# Substitutions in a minibinder against a NifU N-terminal domain protein

The target is a NIF system FeS cluster assembly NifU N-terminal domain-containing protein, or possibly one domain of it. The binding site spans loops and helices that carry aromatic and positively charged side chains.

Target sequence: MSKEAKIRDKEGKAWLYTDVVKDHFFNPKNLLKHGEEENYNADASGRVGSPACGDEMALWLKIDKKSERITECKWQTFGCASAIASTSMLSVMVTENGGMKVDDALKIKPQDILARLGGLPARKVHCSVLGDQALRTAINDWFQKTGQNQRIINV

Starting minibinder, 91 residues: SNYKHLPFMQNEVRLLMRKARTKADRVRRRIVLNLIDDVAVIIAQLGIEGKEKTEEEVAEIVREIVRAAQRAKNPEELREGVVDTLRRWRN

Backbone model:
């Protein structure tokens, strides 16, 4: 019996965290450490959520203007383990393989992040929806800062 | 298996953090309660992996988390304290 079979209920829904989720929780990728925000020369940033509910999330991007590829993606969150793991995974997804073009990054859906994580417990799935919103907000910020207001999308 | 320790852990956090008088203390308590659900899942997984924690060990894990949370200067330090606690107890 695989580890994946042990973490799902009889309806196929996750009830424990996968090894991928635990890796991203214990060893978050591309986390921007507190206090380093001012020295990180991001090209764009986006923030969503509220500290009062514990789901605030911030993303910072570096984007190569010629290729429009995301070269760096840093983040911070006040959220739960699923918020941490989903944002950590998203940061890998947009920077791997030489970086994702902004237009492709805009197509990322929460389901894509969940698929890479191997699922989340049902009560935790809602914590994972902020990452793609923060990413879209950051890309809109880049469009604005580079004079491409016609490309700004609804978030 | 289920999250058998979660109600105990939640009650322990509420008891240990019962005097949250400032807005910052109430936010801190809310963040801990959100993370304690995650901790309960990790503890349940340890049990499945043959590393079951006793009730007293679970109580100590909660106390360590609350102490780390009360020392934390920001939510990132709080989360790091929870992660560090879980790393110490995963074996």
């Amino acid at each position: 019996m695989s580890k994946e079979a042990k973490i799902r209920d009889k309806e196929g829904k996750a009830w424990l965290y996968t090894d991928v989720v635990k890796d991203h929780f214990f060893n978050p990728k591309n986390l921007l450490k507190h206090g380093e925000e001012e020295n990180y020369n991001a090209d764009a940033s986006g923030r969503v959520g509220s500290p009062a509910c514990g789901d605030e999330m911030a993303l910072w991007l570096k984007i190569d203007k010629k290729s429009e590829r995301i070269t760096e993606c840093k983040w911070q969150t006040f959220g739960c383990a699923s918020a941490i793991a989903s944002t950590s995974m998203l940061s890998v997804m947009v920077t791997e393989n030489g970086g994702m073009k902004v237009d492709d990054a805009l197509k990322i859906k929460p389901q894509d992040i969940l698929a890479r994580l191997g699922g989340l417990p049902a009560r935790k799935v809602h914590c994972s929806v902020l990452g793609d919103q923060a990413l879209r907000t950051a890309i809109n910020d880049w469009f604005q800062k580079t004079g491409q207001n016609q490309r700004i999308i609804n978030v | 298996s289920n999250y058998k320790h979660l109600p105990f852990m939640q009650n322990e956090v509420r008891l240990l953090m019962r005097k949250a008088r400032t807005k910052a203390d109430r936010v801190r308590r809310r963040i801990v309660l959100n993370l304690i659900d995650d901790v309960a899942v990790i503890i349940a997984q340890l049990g499945i992996e043959g590393k079951e924690k006793t009730e007293e060990e679970v109580a100590e894990i909660v106390r360590e988390i609350v102490r780390a949370a009360q020392r934390a200067k920001n939510p990132e330090e709080l989360r790091e304290g929870v992660v560090d606690t879980l790393r110490r107890w995963r074996n």

All structures and binding outcomes here are computed, not measured. Each round compares one substitution with the reference, the best design so far.

## Round 1: L35D

Problem: What happens when L35D puts a charge into the binder's helix 2?

Solution: The design ranks far worse. L35 rests against target C80, whereas the aspartate variant cannot be placed reliably on the target. The cost of burying a carboxylate is a plausible cause.

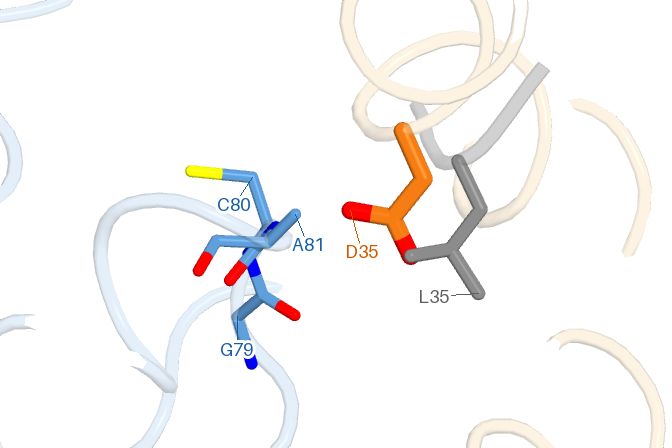
L35D near target G79, C80 and A81, with the old side chain gray, the new one orange and target residues blue. Each close-up shows one of several predicted models, with close polar atoms joined by dashes; the description keeps to bonds found in a majority of the models.

## Round 2: V83Y

Problem: How does V83Y, which adds a ring to helix 4, fare?

Solution: It is predicted to impair binding. Valine touches target F25 and F26, but tyrosine keeps only F25. Despite new contacts elsewhere, the ring may be too bulky for this patch.

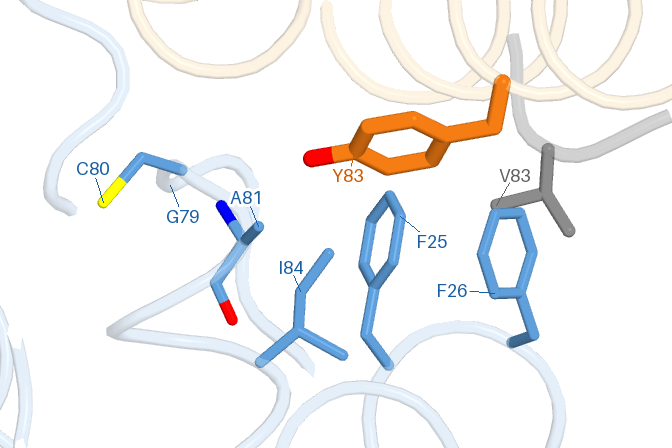
V83Y beside target F25, F26 and I84.

## Round 3: R90P

Problem: Does R90P, at the end of helix 4, matter?

Solution: The ranking hardly moves, so the reference stays. Neither residue holds a lasting contact with the target, and proline probably has little helix to disrupt so near the terminus.

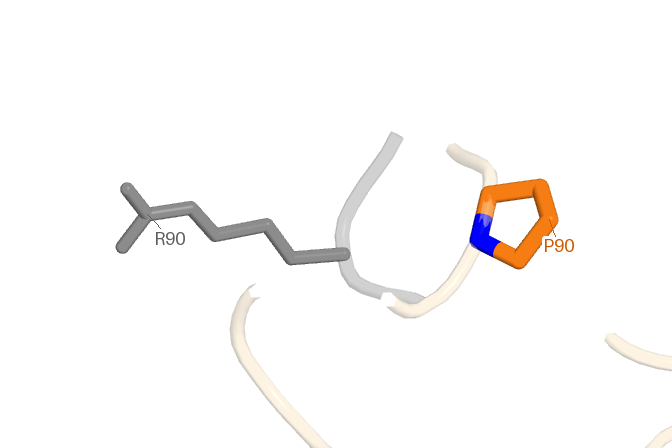
R90P, with the old binder overlaid on the new pose and no target residue close enough to show.

## Round 4: D38V

Problem: What does the nonpolar substitution D38V do in helix 2?

Solution: It is expected to hurt. Aspartate hydrogen-bonds to target Y17 and the A81 backbone and forms a salt bridge with K124. Valine gains contact with target F25, which apparently cannot make up for losing those polar interactions.

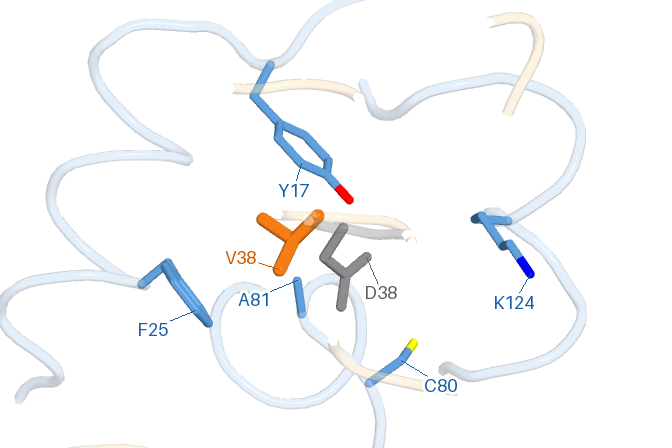
D38V among target Y17, F25, A81 and K124.

## Round 5: E76D

Problem: What follows when E76D shortens an acidic side chain in helix 4?

Solution: The design ranks far better and becomes the reference. Glutamate only grazes target H34 and Q76, while aspartate settles against K33 and H34 and hydrogen-bonds to the H34 backbone. The shorter chain seems to place its carboxylate where this loop can meet it.

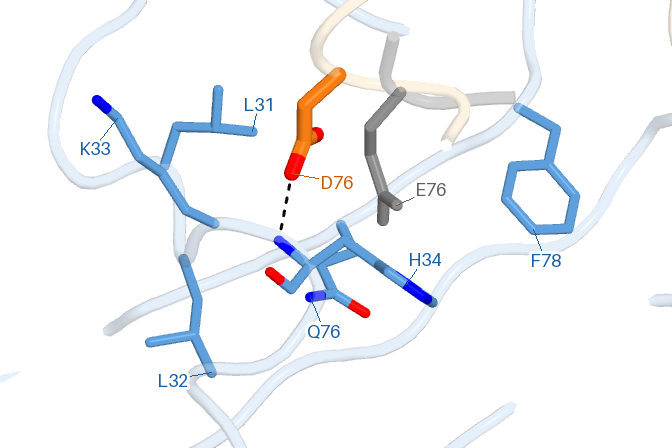
E76D near target K33, H34 and Q76.

## Round 6: Q45R

Problem: How does the positive charge of Q45R suit helix 2?

Solution: This variant is predicted to bind worse. Arginine keeps glutamine's contact with target L16 and its hydrogen bond to the Y17 backbone, and adds a salt bridge to D19. It also approaches target K22, whose repulsion may outweigh that gain.

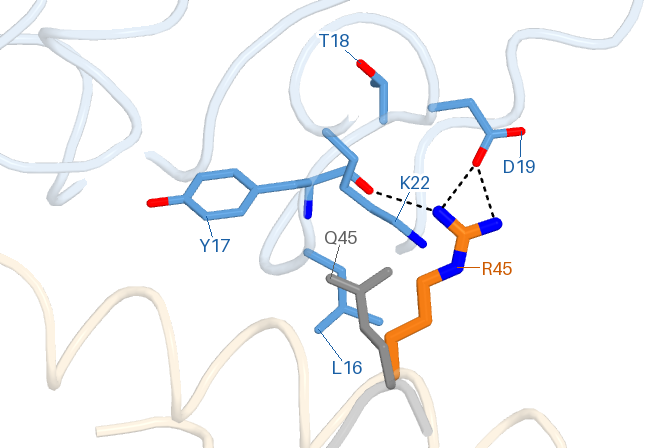
Q45R beside target L16, Y17, D19 and K22.

## Round 7: N74T

Problem: What is the effect of N74T, in the loop before helix 4?

Solution: It ranks worse. Asparagine and threonine both lie against target H34, so the contacts do not explain the drop.

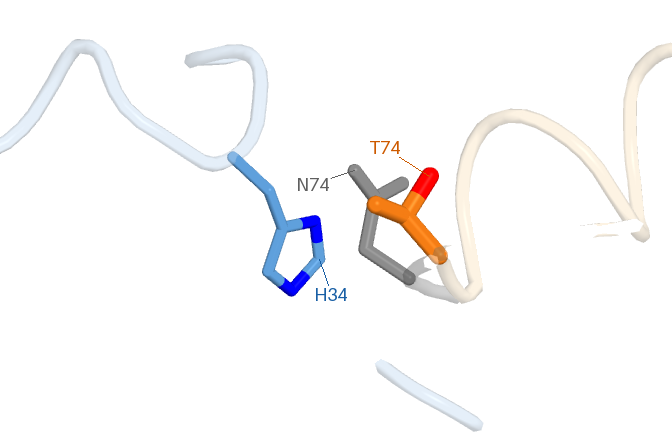
N74T next to target H34.

## Round 8: Q45I

Problem: What if Q45I replaces the amide with a branched hydrocarbon?

Solution: Predicted binding is far worse. Isoleucine touches target L16 and K22 but cannot hydrogen-bond to the Y17 backbone. Arginine keeps that bond and loses less ground, which suggests that the bond matters.

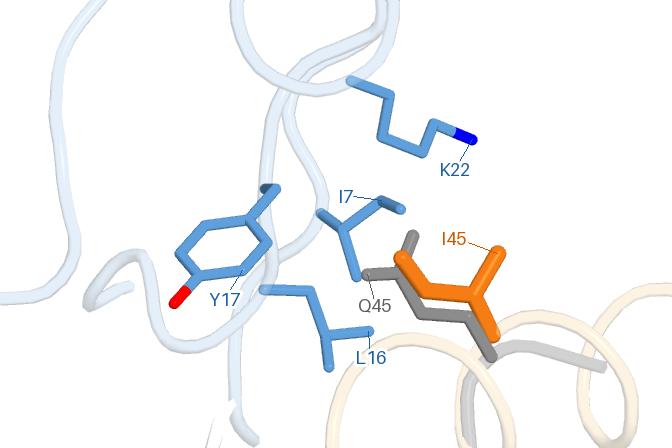
Q45I near target L16, Y17 and K22.

## Round 9: V27L

Problem: Does V27L, a modest enlargement in helix 2, change anything?

Solution: It is predicted to improve binding and is carried forward. Neither side chain contacts the target consistently in this comparison, so the effect may be indirect. Elsewhere, binder Y3 gains a hydrogen bond to the target W15 backbone and binder I48 reaches target K6, while binder D38 loses its packing against target Y17.

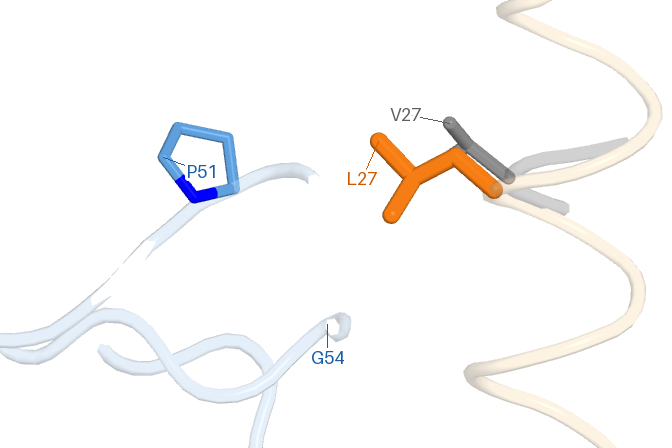
V27L with target P51 and G54.

## Round 10: D38S

Problem: How does D38S, trading a carboxylate for a small hydroxyl, compare?

Solution: It ranks better, giving a new reference. Serine forgoes the salt bridge with target K124 but keeps the hydrogen bonds to Y17 and the A81 backbone. Binder I42 also shifts its contacts from target K22 to F25 and F26. A smaller polar residue may let the helix fit more closely.

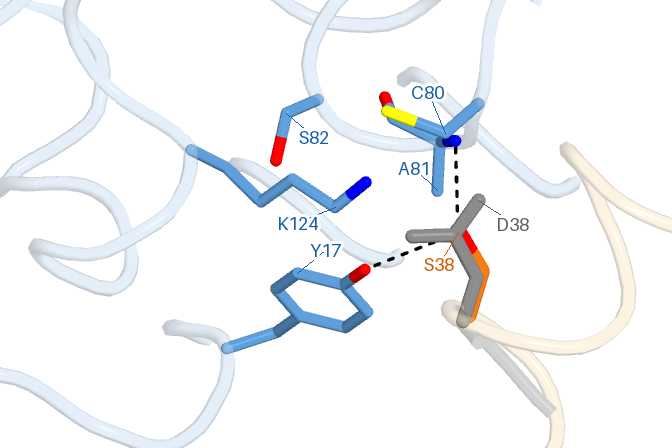
D38S among target Y17, A81 and K124.

## Round 11: R30Q

Problem: What comes of removing a positive charge from helix 2 with R30Q?

Solution: Predicted binding is about the same, and R30 stays. Arginine touches target G54 and hydrogen-bonds to its backbone, whereas glutamine leans on C53. That hydrogen bond appears dispensable.

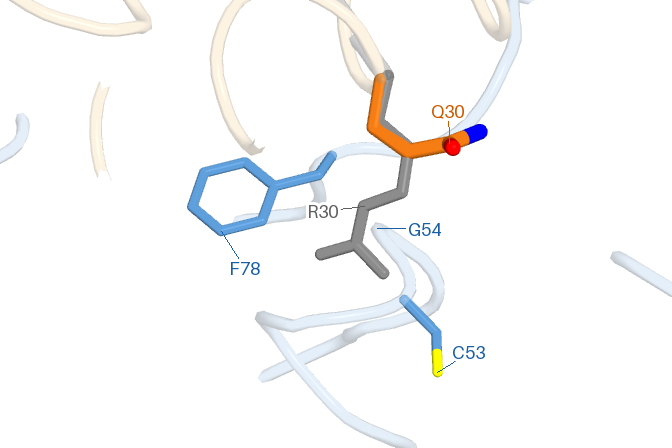
R30Q near target C53, G54 and F78.

## Round 12: D37S

Problem: What happens when D37S removes a negative charge from helix 2?

Solution: The design ranks about level with the reference, which is retained. Salt bridges to target R123 and K124 give way to a hydrogen bond with K124. Ion pairs must compete with water, which may limit their value here.

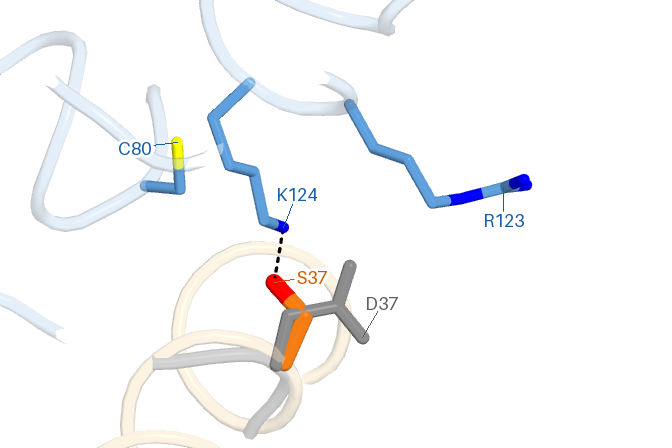
D37S beside target R123 and K124.

## Round 13: S38Y

Problem: How does S38Y, which moves the hydroxyl onto an aromatic ring, fare?

Solution: It is expected to hurt greatly. Tyrosine reaches target F25 and F26 but loses serine's hydrogen bonds to Y17 and the A81 backbone. Binder I42 also loses contact with target Y17 and F25, suggesting that the ring crowds its neighbor out.

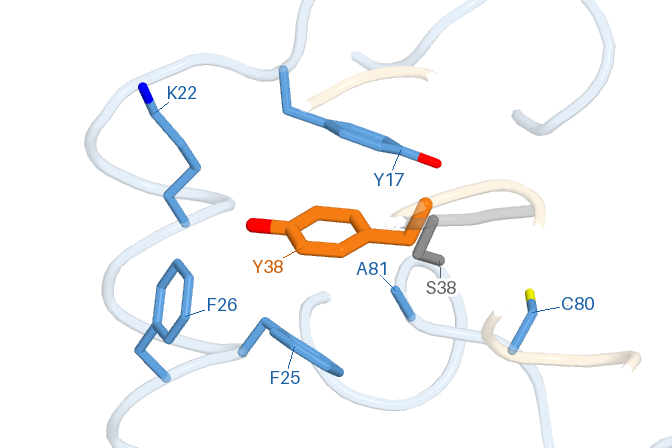
S38Y among target Y17, F25, F26 and A81.

## Round 14: R79V

Problem: What does the shorter, uncharged side chain of R79V do in helix 4?

Solution: It is predicted to impair binding. Arginine lies against target I84, which valine scarcely reaches, so lost packing may contribute.

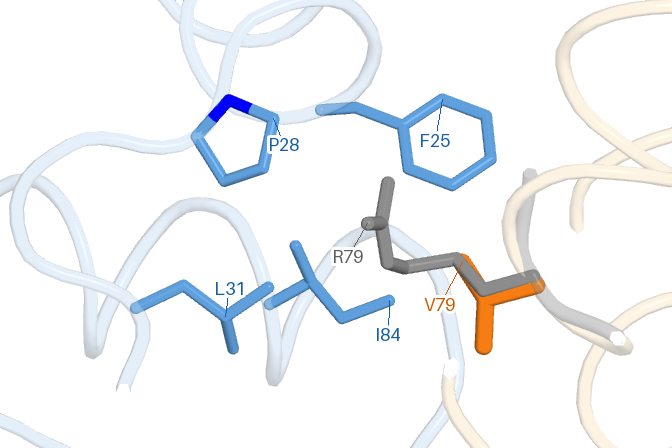
R79V near target F25, P28 and I84.

## Round 15: A44Q

Problem: Does lengthening a helix 2 side chain with A44Q make a difference?

Solution: Little change is predicted, so alanine remains. Glutamine keeps alanine's contact with target W15 and adds L16, without evident benefit.

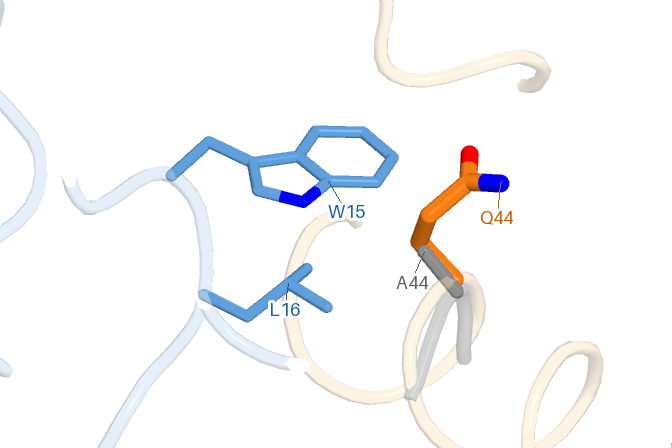
A44Q beside target W15 and L16.

## Round 16: R79I

Problem: How does R79I compare with the reference?

Solution: It ranks worse. Isoleucine preserves the contact with target I84, but binder L35 loses target F25, and binder I42 loses target F25 and F26. Touching I84 is evidently not enough, and arginine's long, flexible chain may fit better than beta-branched valine or isoleucine.

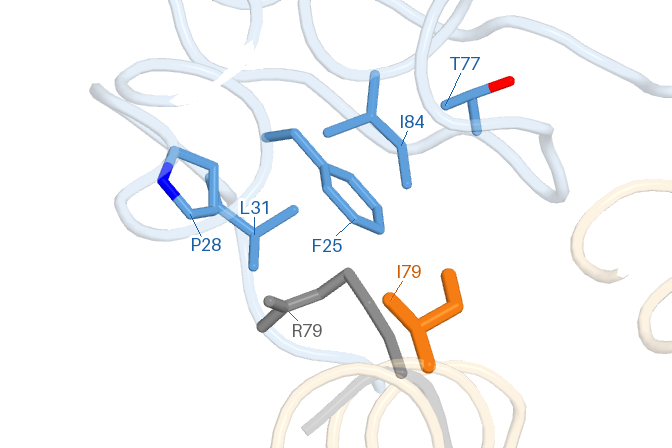
R79I near target F25, P28 and I84.

## Round 17: R30I

Problem: What results from the hydrophobic substitution R30I?

Solution: The ranking is essentially unchanged, and the reference stands. Isoleucine only brushes target G54 and lacks arginine's hydrogen bond to its backbone. Together with R30Q, this points to a tolerant position.

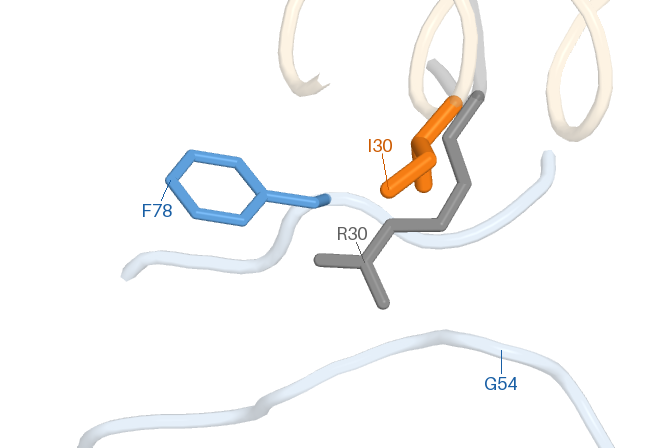
R30I with target G54 and F78.

## Round 18: L86P

Problem: What happens when L86P places proline within helix 4?

Solution: The variant is predicted to bind far worse. Leucine sits against target F26, while proline makes no lasting target contact. Lacking a backbone NH, proline may also distort the helix.

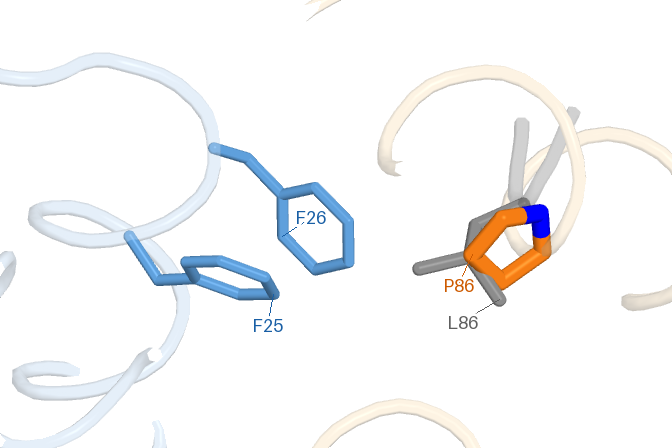
L86P beside target F25 and F26.

## What this target wants from a binder

The best design overall is V27L+D38S+E76D, which ranks far better than the start and has a confidently predicted interface.

Final sequence: SNYKHLPFMQNEVRLLMRKARTKADRLRRRIVLNLIDSVAVIIAQLGIEGKEKTEEEVAEIVREIVRAAQRAKNPDELREGVVDTLRRWRN

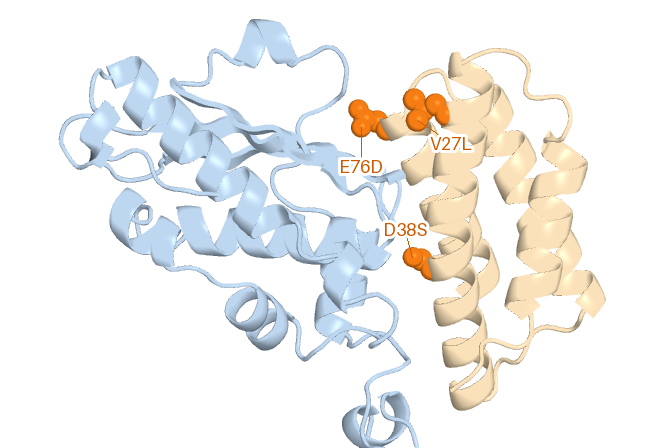
The final complex, with the target pale blue, the binder pale orange and the side chains of V27L+D38S+E76D as orange spheres.

Binder helices 2 and 4 carry most of the interface. The predictions favor polar side chains sized to hydrogen-bond with the target's backbone: a small serine at binder position 38 for target A81, glutamine at 45 for target Y17, and aspartate at 76 for target H34.

They also favor aliphatic residues, binder L35, I42, V83 and L86, around the target's F25 and F26. Among the residues tried, the binder does best with arginine at 79, asparagine at 74 and leucine at 27, which touches target F78 in the final model. Binder positions 30, 37, 44 and 90 tolerate the substitutions tested.

The predictions argue against aspartate at 35, valine or tyrosine at 38, arginine or isoleucine at 45, beta-branched residues at 74 and 79, tyrosine at 83 and proline at 86.